# Nanobody variants against prophage ps1 protein 07

Target, prophage ps1 protein 07: MKLSELQTIDQNIIKFLAEHRGIDRAVKGKILAQALDIDFRTLQSRIEYLHKQGCAIGSIDNGYFIPTNEDERRAGIIKKQRTGIAINNAVNGYTLAELDWIDQLFKED

Starting nanobody, numbered sequentially along the chain: QLQLVESGGGLVQAGGSMRLSCAASRNIIDYLMGWHRQAPGKQRELVAKIVSQFAGYADSVKGRFTISRDNTKNTVYLQMNSLKVEDTAVYYCAAIDIHTDDEYWGQGTQVTVSS

Modelled complex:
């Protein structure tokens, strides 16, 4: 995939982040959104799209960065990994619940 | 701590040009730099901003004002052309640290556009 094949918004995200390599150079997500004149929810959605396209944009509490080594790559996705595990656990709990789960809550043992 | 000092303001006739400078006490590469203005009795408003290769402008100044920066001099400029009386205001330089979102402001410089 070439940069020119992306939507303008995605190109701008990548161009900005290319100047902020390394976990210590992370850019606050709300400031990045402000710099690009987009709202933060839009930024988050485009980052997720770019992840699906194989753009390894690191995401930590301090913001977004471009990983420069494998340790930084792992650090930059751990929050999303934890969310994915939590979502899967919720789906499993829902799927395995007995249909009378609410009636069971009112029982005394 | 980032310190910002504006200069270049003064009196200018309508239709004229003026260039403001904002000298920073250290490297500005990781800051969202901006010019804001406040006319008497009005709220402070963003005029122009710049970070990395991205610049943005208020609609009221598009095509007339140009923001630029020189990272080697830690300086941001606002080139103001085709000045109007309504551009009269105190102009403030501002910086937002893109890593911490800490804000810093200069003391301002007066721009007065006479008819």
């Amino acid at each position: 995939m070439k940069l020119s094949e992306l939507q303008t918004i995605d190109q701008n995200i990548i161009k900005f982040l290319a100047e902020h390599r390394g976990i210590d150079r992370a850019v606050k997500g709300k400031i990045l959104a402000q710099a690009l004149d987009i709202d933060f929810r839009t930024l988050q959605s485009r980052i997720e799209y770019l992840h699906k396209q194989g753009c390894a944009i690191g995401s930590i509490d301090n913001g977004y960065f471009i990983p420069t080594n494998e340790d930084e790559r792992r650090a930059g996705i751990i929050k999303k990994q934890r969310t994915g595990i939590a979502i899967n656990n919720a789906v499993n709990g829902y799927t395995l619940a007995e249909l009378d789960w609410i009636d069971q809550l009112f029982k005394e043992d | 701590q980032l310190q910002l000092v504006e200069s270049g303001g003064g009196l200018v006739q309508a239709g004229g040009s003026m260039r403001l400078s904002c000298a920073a006490s250290r490297n500005i590469i990781d800051y969202l730099m901006g010019w804001h203005r406040q006319a008497p009795g009005k709220q402070r408003e963003l005029v122009a901003k710049i970070v990395s290769q991205f610049a943005g402008y208020a609609d009221s100044v598009k095509g007339r004002f140009t923001i630029s920066r020189d990272n080697t001099k830690n300086t941001v400029y606002l080139q103001m052309n085709s000045l109007k009386v309504e551009d009269t205001a105190v102009y403030y330089c501002a910086a937002i640290d893109i890593h911490t979102d800490d804000e810093y402001w200069g003391q301002g410089t007066q721009v007065t556009v006479s008819s």

All structures and changes in binding described here were predicted computationally, and none was measured.

## 1. S52K

Binder S52, in CDR2, lay against target F16 and hydrogen-bonded to E19. Compared with the starting design, the S52K variant showed a gain in predicted affinity and became the incumbent. K52 retained the F16 contact, formed a salt bridge with E19 and hydrogen-bonded to target H20, while binder H99 gained a hydrogen bond to target R25. Pairing a long cationic side chain with the glutamate probably helped.

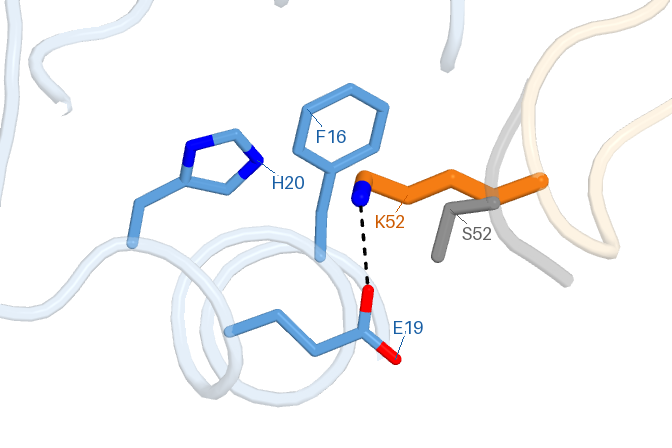
S52K with target F16, E19 and H20; the old side chain is gray, the new one orange and target residues blue. Only one of the repeated predictions is pictured each time, with dashes for its possible hydrogen bonds; the text counts only contacts that most of the models share.

## 2. V51A and Q53E

In CDR2, V51 contacted target F16 and A35, and Q53 grazed target K15. Carrying V51A and Q53E, the binder was predicted to bind better than the incumbent, and both mutations were kept. A51 touched only F16, and E53 remained marginal to K15. Binder L32 gained contact with target A35, and binder D101 with target K28. Closer seating or attraction to K15 may have contributed, but neither mutation was tested alone.

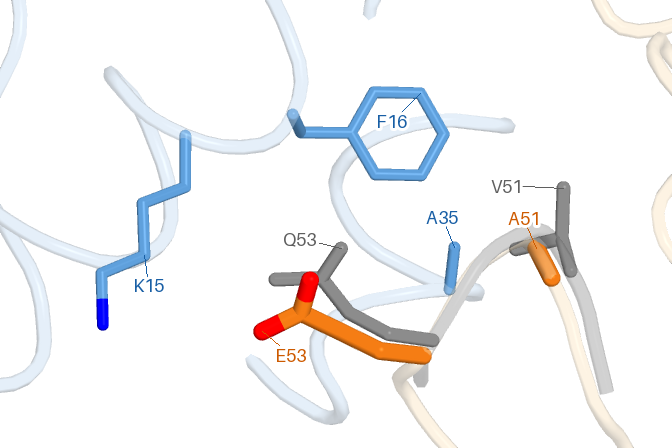
V51A and Q53E with target K15, F16 and A35.

## 3. D97P

D97, in CDR3, had no persistent target contact. D97P was flagged for a large predicted affinity loss and was discarded. P97 brushed target I31, while binder I96 lost I31 and binder I98 lost target F16. Binder D101 exchanged its packing against K28 for a salt bridge. Proline restricts the backbone and may have displaced its hydrophobic neighbors.

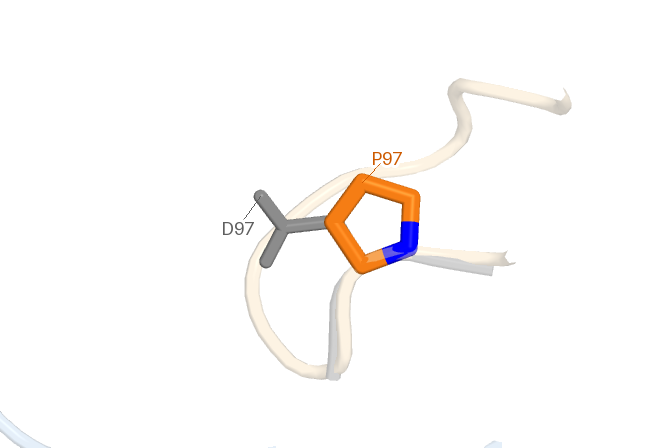
D97P, with no target residue near enough to be drawn.

## 4. A51W

Binder A51 rested against target F16. For the A51W variant, predicted binding deteriorated sharply, so alanine stayed. No reliable bound arrangement emerged. The space beside F16 was probably too small for an indole ring.

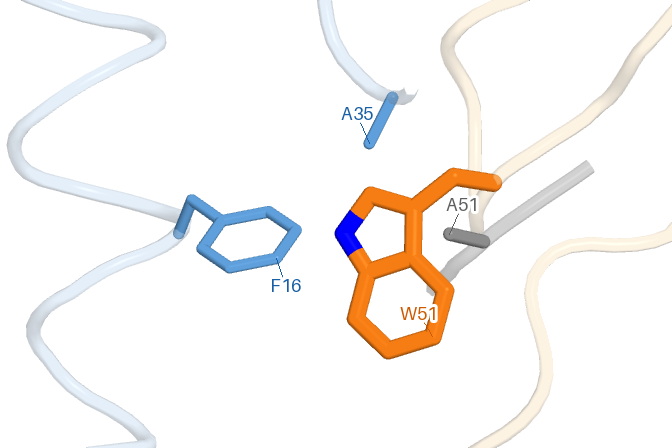
A51W with target F16 and A35.

## 5. D30G and A51V

D30, in CDR1, formed a salt bridge with target R25, and binder A51 touched F16. With D30G and A51V, the modelled grip on the target was far weaker, and the pair was rejected. G30 made no lasting contact. V51 regained target A35 as binder L32 lost it, and binder H99 lost its hydrogen bond to R25. Weaker anchoring at R25 was a plausible cause, although the valine may have contributed.

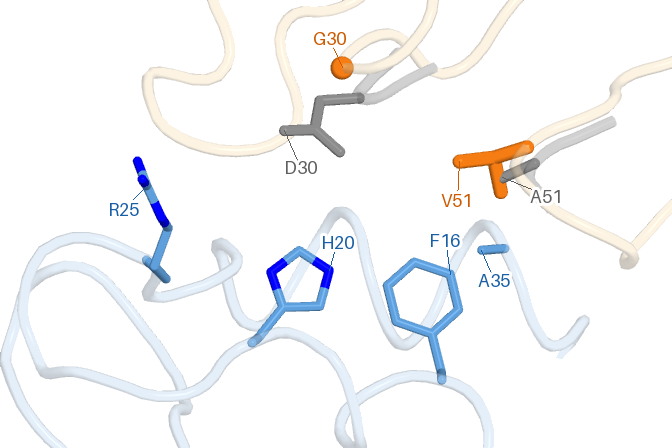
D30G and A51V with target F16, H20, R25 and A35.

## 6. F54H and H99W

F54, in CDR2, contacted target N12, F16 and L36. H99, in CDR3, lay along target R25, hydrogen-bonding to it, to the A26 backbone and, through its own backbone, to target N62. The variant with F54H and H99W was predicted to associate far less readily than the incumbent and was dropped. It could not be placed with confidence. Reduced hydrophobicity at 54 or crowding at 99 could have been responsible.

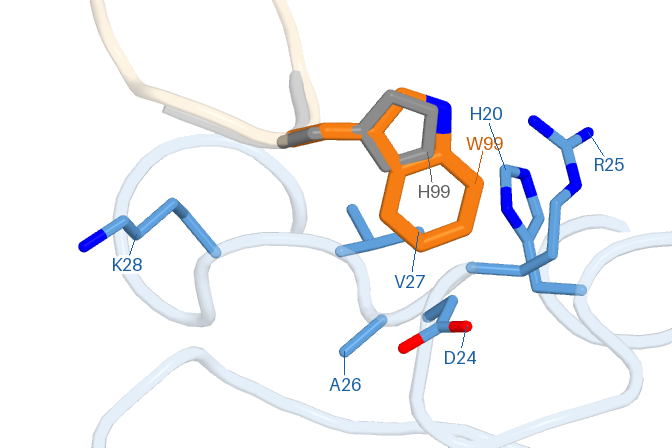
H99W, laid onto the earlier design's pose, with target H20 and D24 through K28.

## 7. L32W

L32, in CDR1, sat against I31 and A35 on a target helix. Relative to the incumbent, the L32W variant showed a large loss of computed affinity and was set aside. Its binding mode was unresolved, but tryptophan was probably too bulky to lie against this helix.

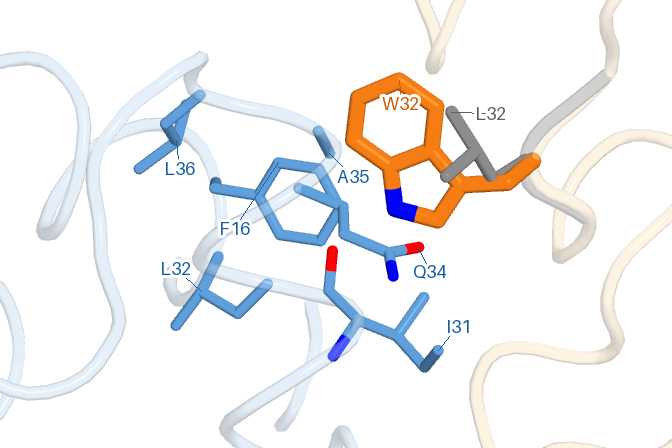
Binder L32W, laid onto the earlier design's pose, with target residues including F16, I31, Q34 and A35.

## 8. L32F

L32F placed a smaller aromatic ring at the same binder position, where leucine met target I31 and A35. Carrying it, the binder was predicted to bind far worse than the incumbent, and leucine was retained. Again no dependable complex was obtained. A flat, rigid ring apparently could not replace the branched aliphatic chain, despite being hydrophobic.

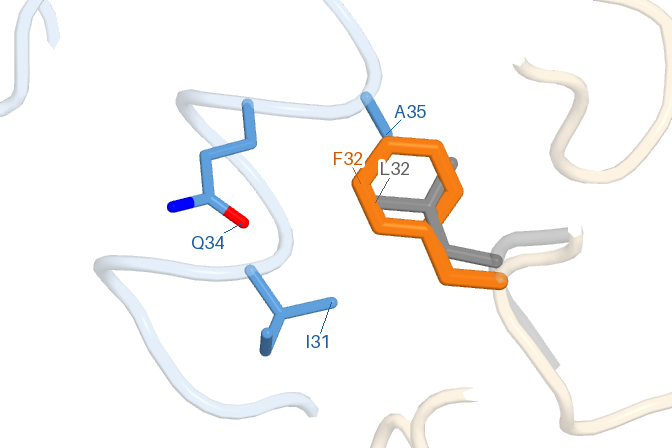
L32F with target I31, Q34 and A35.

## 9. K52G

Binder K52 engaged target F16, E19 and H20. K52G registered a predicted loss of affinity and was not kept. G52 had no stable partner, binder D101 lost target K28, and binder I98 gained target H20. Removing the lysine's packing and polar bonds together probably accounted for the decline.

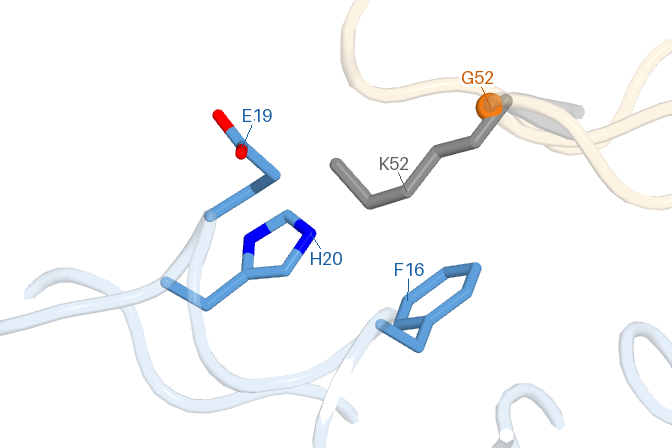
K52G with target F16, E19 and H20.

## 10. D101E

D101, in CDR3, leaned on target K28 and I31. For the D101E variant, predicted binding improved, making it the incumbent. E101 touched the same residues, so the contacts did not explain the gain. The extra methylene may have positioned the carboxylate more favorably near K28.

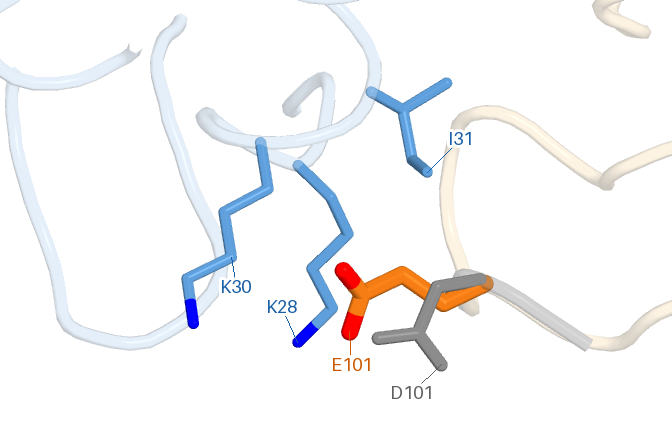
D101E with target K28, K30 and I31.

## 11. K49Y and F54G

K49, in CDR2, lay against target Q34 and D37, hydrogen-bonding to the Q34 backbone and forming a salt bridge with D37. Binder F54 covered target N12, F16 and L36. With K49Y and F54G, the binder was expected to hold the target far more weakly, and neither mutation was kept. Its placement was uncertain. Loss of the charge pair, the aromatic ring or both probably mattered.

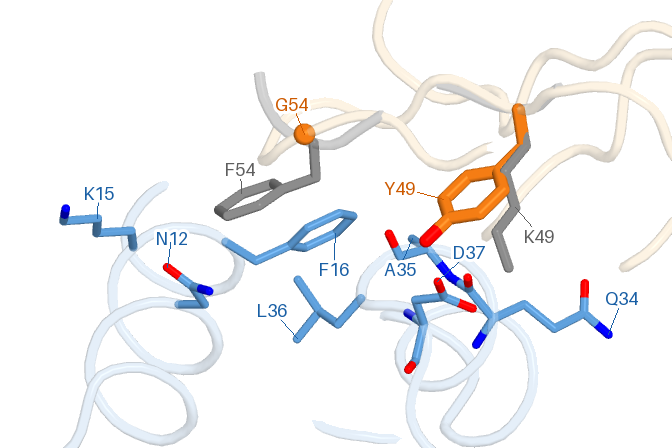
K49Y and F54G, laid onto the earlier design's pose, with target residues including N12, F16, Q34, L36 and D37.

## 12. K52G in the E101 background

K52G again removed the lysine that contacted target F16, E19 and H20, this time from a binder carrying E101. The variant was predicted to associate less readily than the incumbent, which stood. G52 made no sustained contact, and other contacts were unchanged, suggesting that the cost arose at position 52 itself.

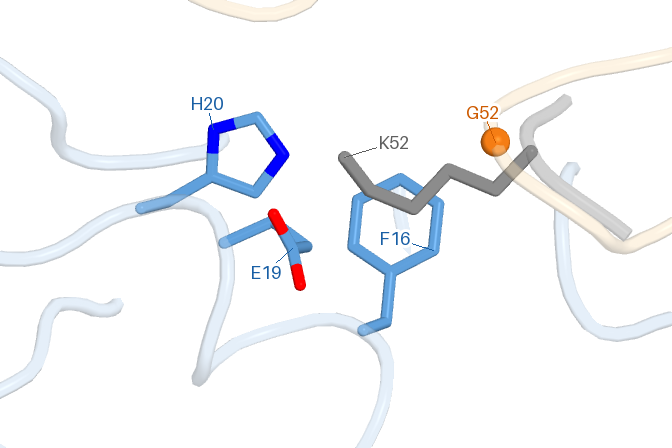
K52G with target F16, E19 and H20.

## 13. K52G and F54N

Binder K52 and F54 shared target F16, with K52 also reaching E19 and H20, and F54 reaching N12 and L36. Against the incumbent, the variant with K52G and F54N showed a large drop in predicted affinity and was discarded. No trustworthy pose was found. The penalty exceeded that of K52G alone, suggesting that a small polar amide replaced the phenyl ring poorly.

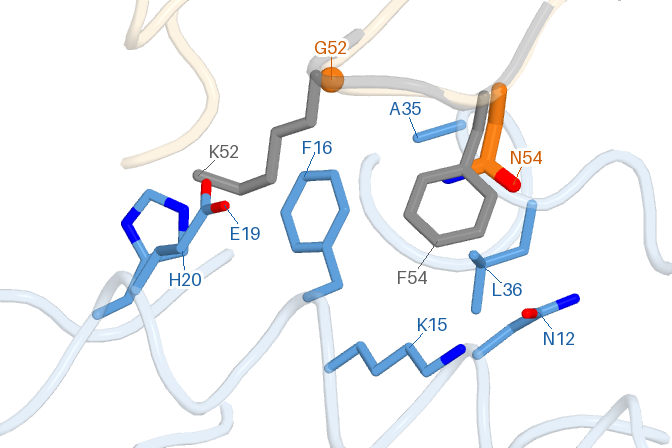
K52G and F54N with target residues including N12, F16, E19, H20 and L36.

## 14. L32N

Binder L32 made nonpolar contact with target I31 and A35. Carrying L32N, the binder was computed to bind far worse, and the incumbent remained. The complex could not be modelled reliably. Asparagine is roughly leucine-shaped but polar, so this position probably required hydrophobicity as well as fit.

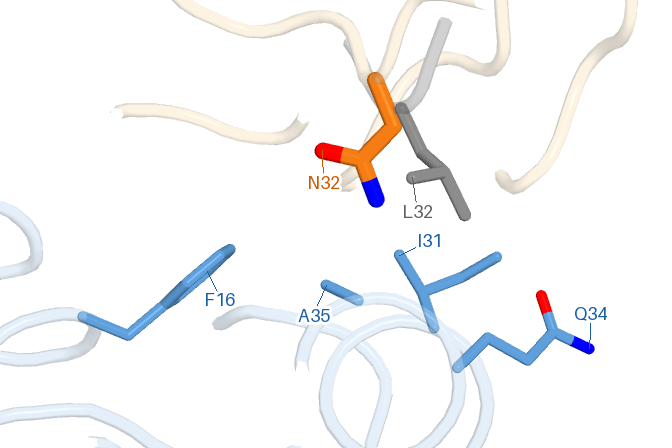
L32N with target F16, I31, Q34 and A35.

## 15. K52V

Binder K52 combined packing against target F16 with polar bonds to E19 and H20. K52V was flagged for a predicted affinity loss and was rejected. V52 kept only F16; binder I98 gained target H20, and binder H99 lost its hydrogen bond to R25. Nonpolar contact alone seemed unable to replace lysine's reach and charge.

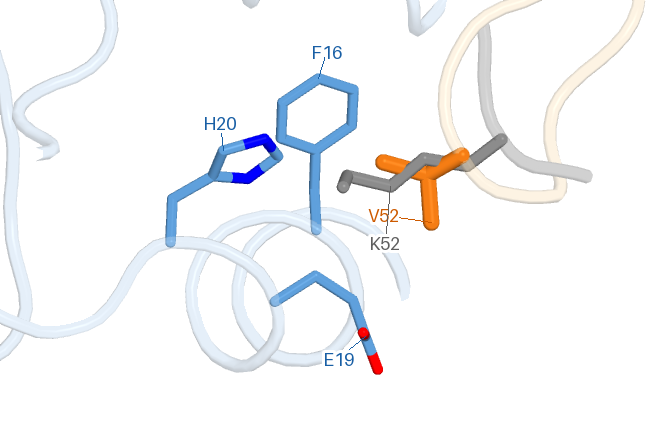
K52V with target F16, E19 and H20.

## 16. L32K and E101I

Binder L32 touched target I31 and A35, and binder E101 touched target K28 and I31. For the variant with L32K and E101I, predicted binding deteriorated greatly, and both were dropped. No bound geometry was established. A charge facing the nonpolar helix surface was a likely liability, though the effect of E101I could not be separated.

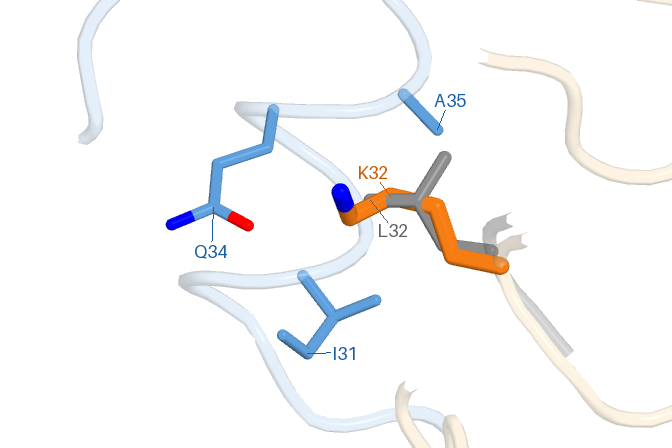
L32K with target I31, Q34 and A35.

## 17. I98Y

I98, in CDR3, nestled among target F16, V27 and I31 and shared a backbone-to-backbone hydrogen bond with K28. With I98Y, the modelled grip weakened, so isoleucine stayed. Y98 preserved all these interactions and added target H20, leaving the decline unexplained by contacts. The larger ring may have fitted with some strain.

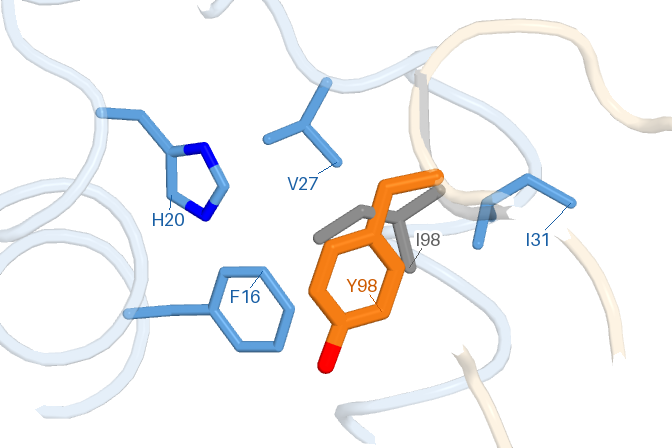
I98Y with target F16, H20, V27 and I31.

## 18. G56F and D97N

G56, in CDR2, had no regular target contact, and binder D97 only skimmed target I31. The variant with G56F and D97N was predicted to associate more readily than the incumbent and replaced it. F56 lay against target L36 and D37, N97 remained peripheral, and binder L32 gained target Q34. The added aromatic packing was a plausible explanation, but neither mutation was isolated.

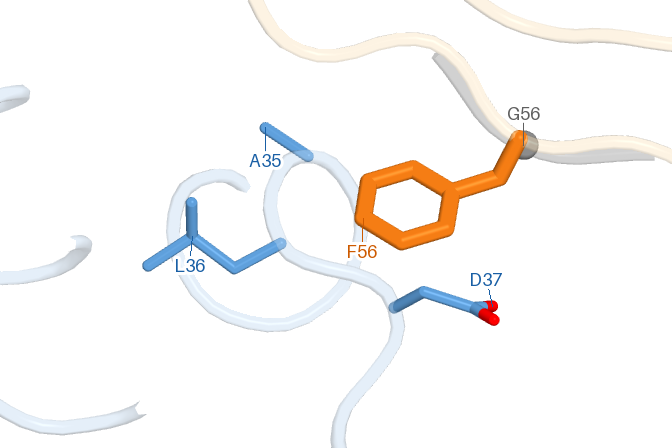
G56F with target A35, L36 and D37.

## 19. I96S and T100D

In CDR3, I96 pressed against target I31, and T100 lightly touched target K28. Compared with the incumbent, the binder carrying I96S and T100D showed a large loss of predicted affinity and was rejected. S96 only grazed I31, D100 stayed marginal to K28, and binder I98 lost target F16. Weakened hydrophobic packing probably contributed, although T100D could not be excluded.

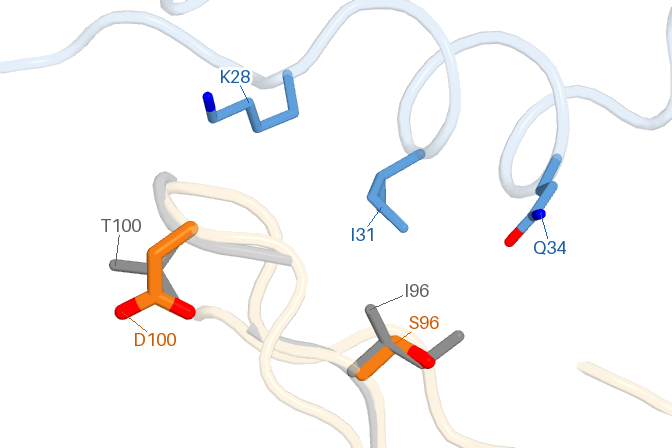
I96S and T100D with target K28, I31 and Q34.

## Final design and target preferences

The best design carried V51A, S52K, Q53E, G56F, D97N and D101E. It was predicted to bind far better than the start, with a confidently modelled interface.

Final sequence: QLQLVESGGGLVQAGGSMRLSCAASRNIIDYLMGWHRQAPGKQRELVAKIAKEFAFYADSVKGRFTISRDNTKNTVYLQMNSLKVEDTAVYYCAAINIHTEDEYWGQGTQVTVSS

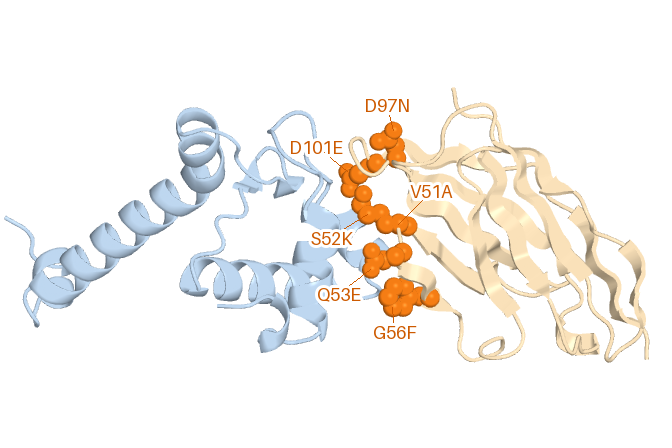
The final complex, with the target pale blue, the binder pale orange and side chains differing from the start as orange spheres.

The predictions favored closely fitted nonpolar side chains over the target surface formed by F16, I31, A35 and L36. On the binder, this meant leucine at 32, a small residue at 51 and isoleucine at 98. Isoleucine at 96 and phenylalanine at 54 and 56 were also supported, though only through paired mutations.

Around this core, the predictions favored complementary polar groups, most clearly binder K52 facing target E19 and H20, and binder E101 beside target K28. Binder D30 and H99 engaged target R25, and binder K49 paired with target D37, although their individual contributions were not isolated.

The predictions disfavored aromatic or polar residues at binder position 32, tryptophan at 51, glycine or valine at 52, proline at 97 and tyrosine at 98. Fit and chemical complementarity appeared to matter more than simply reaching additional target residues.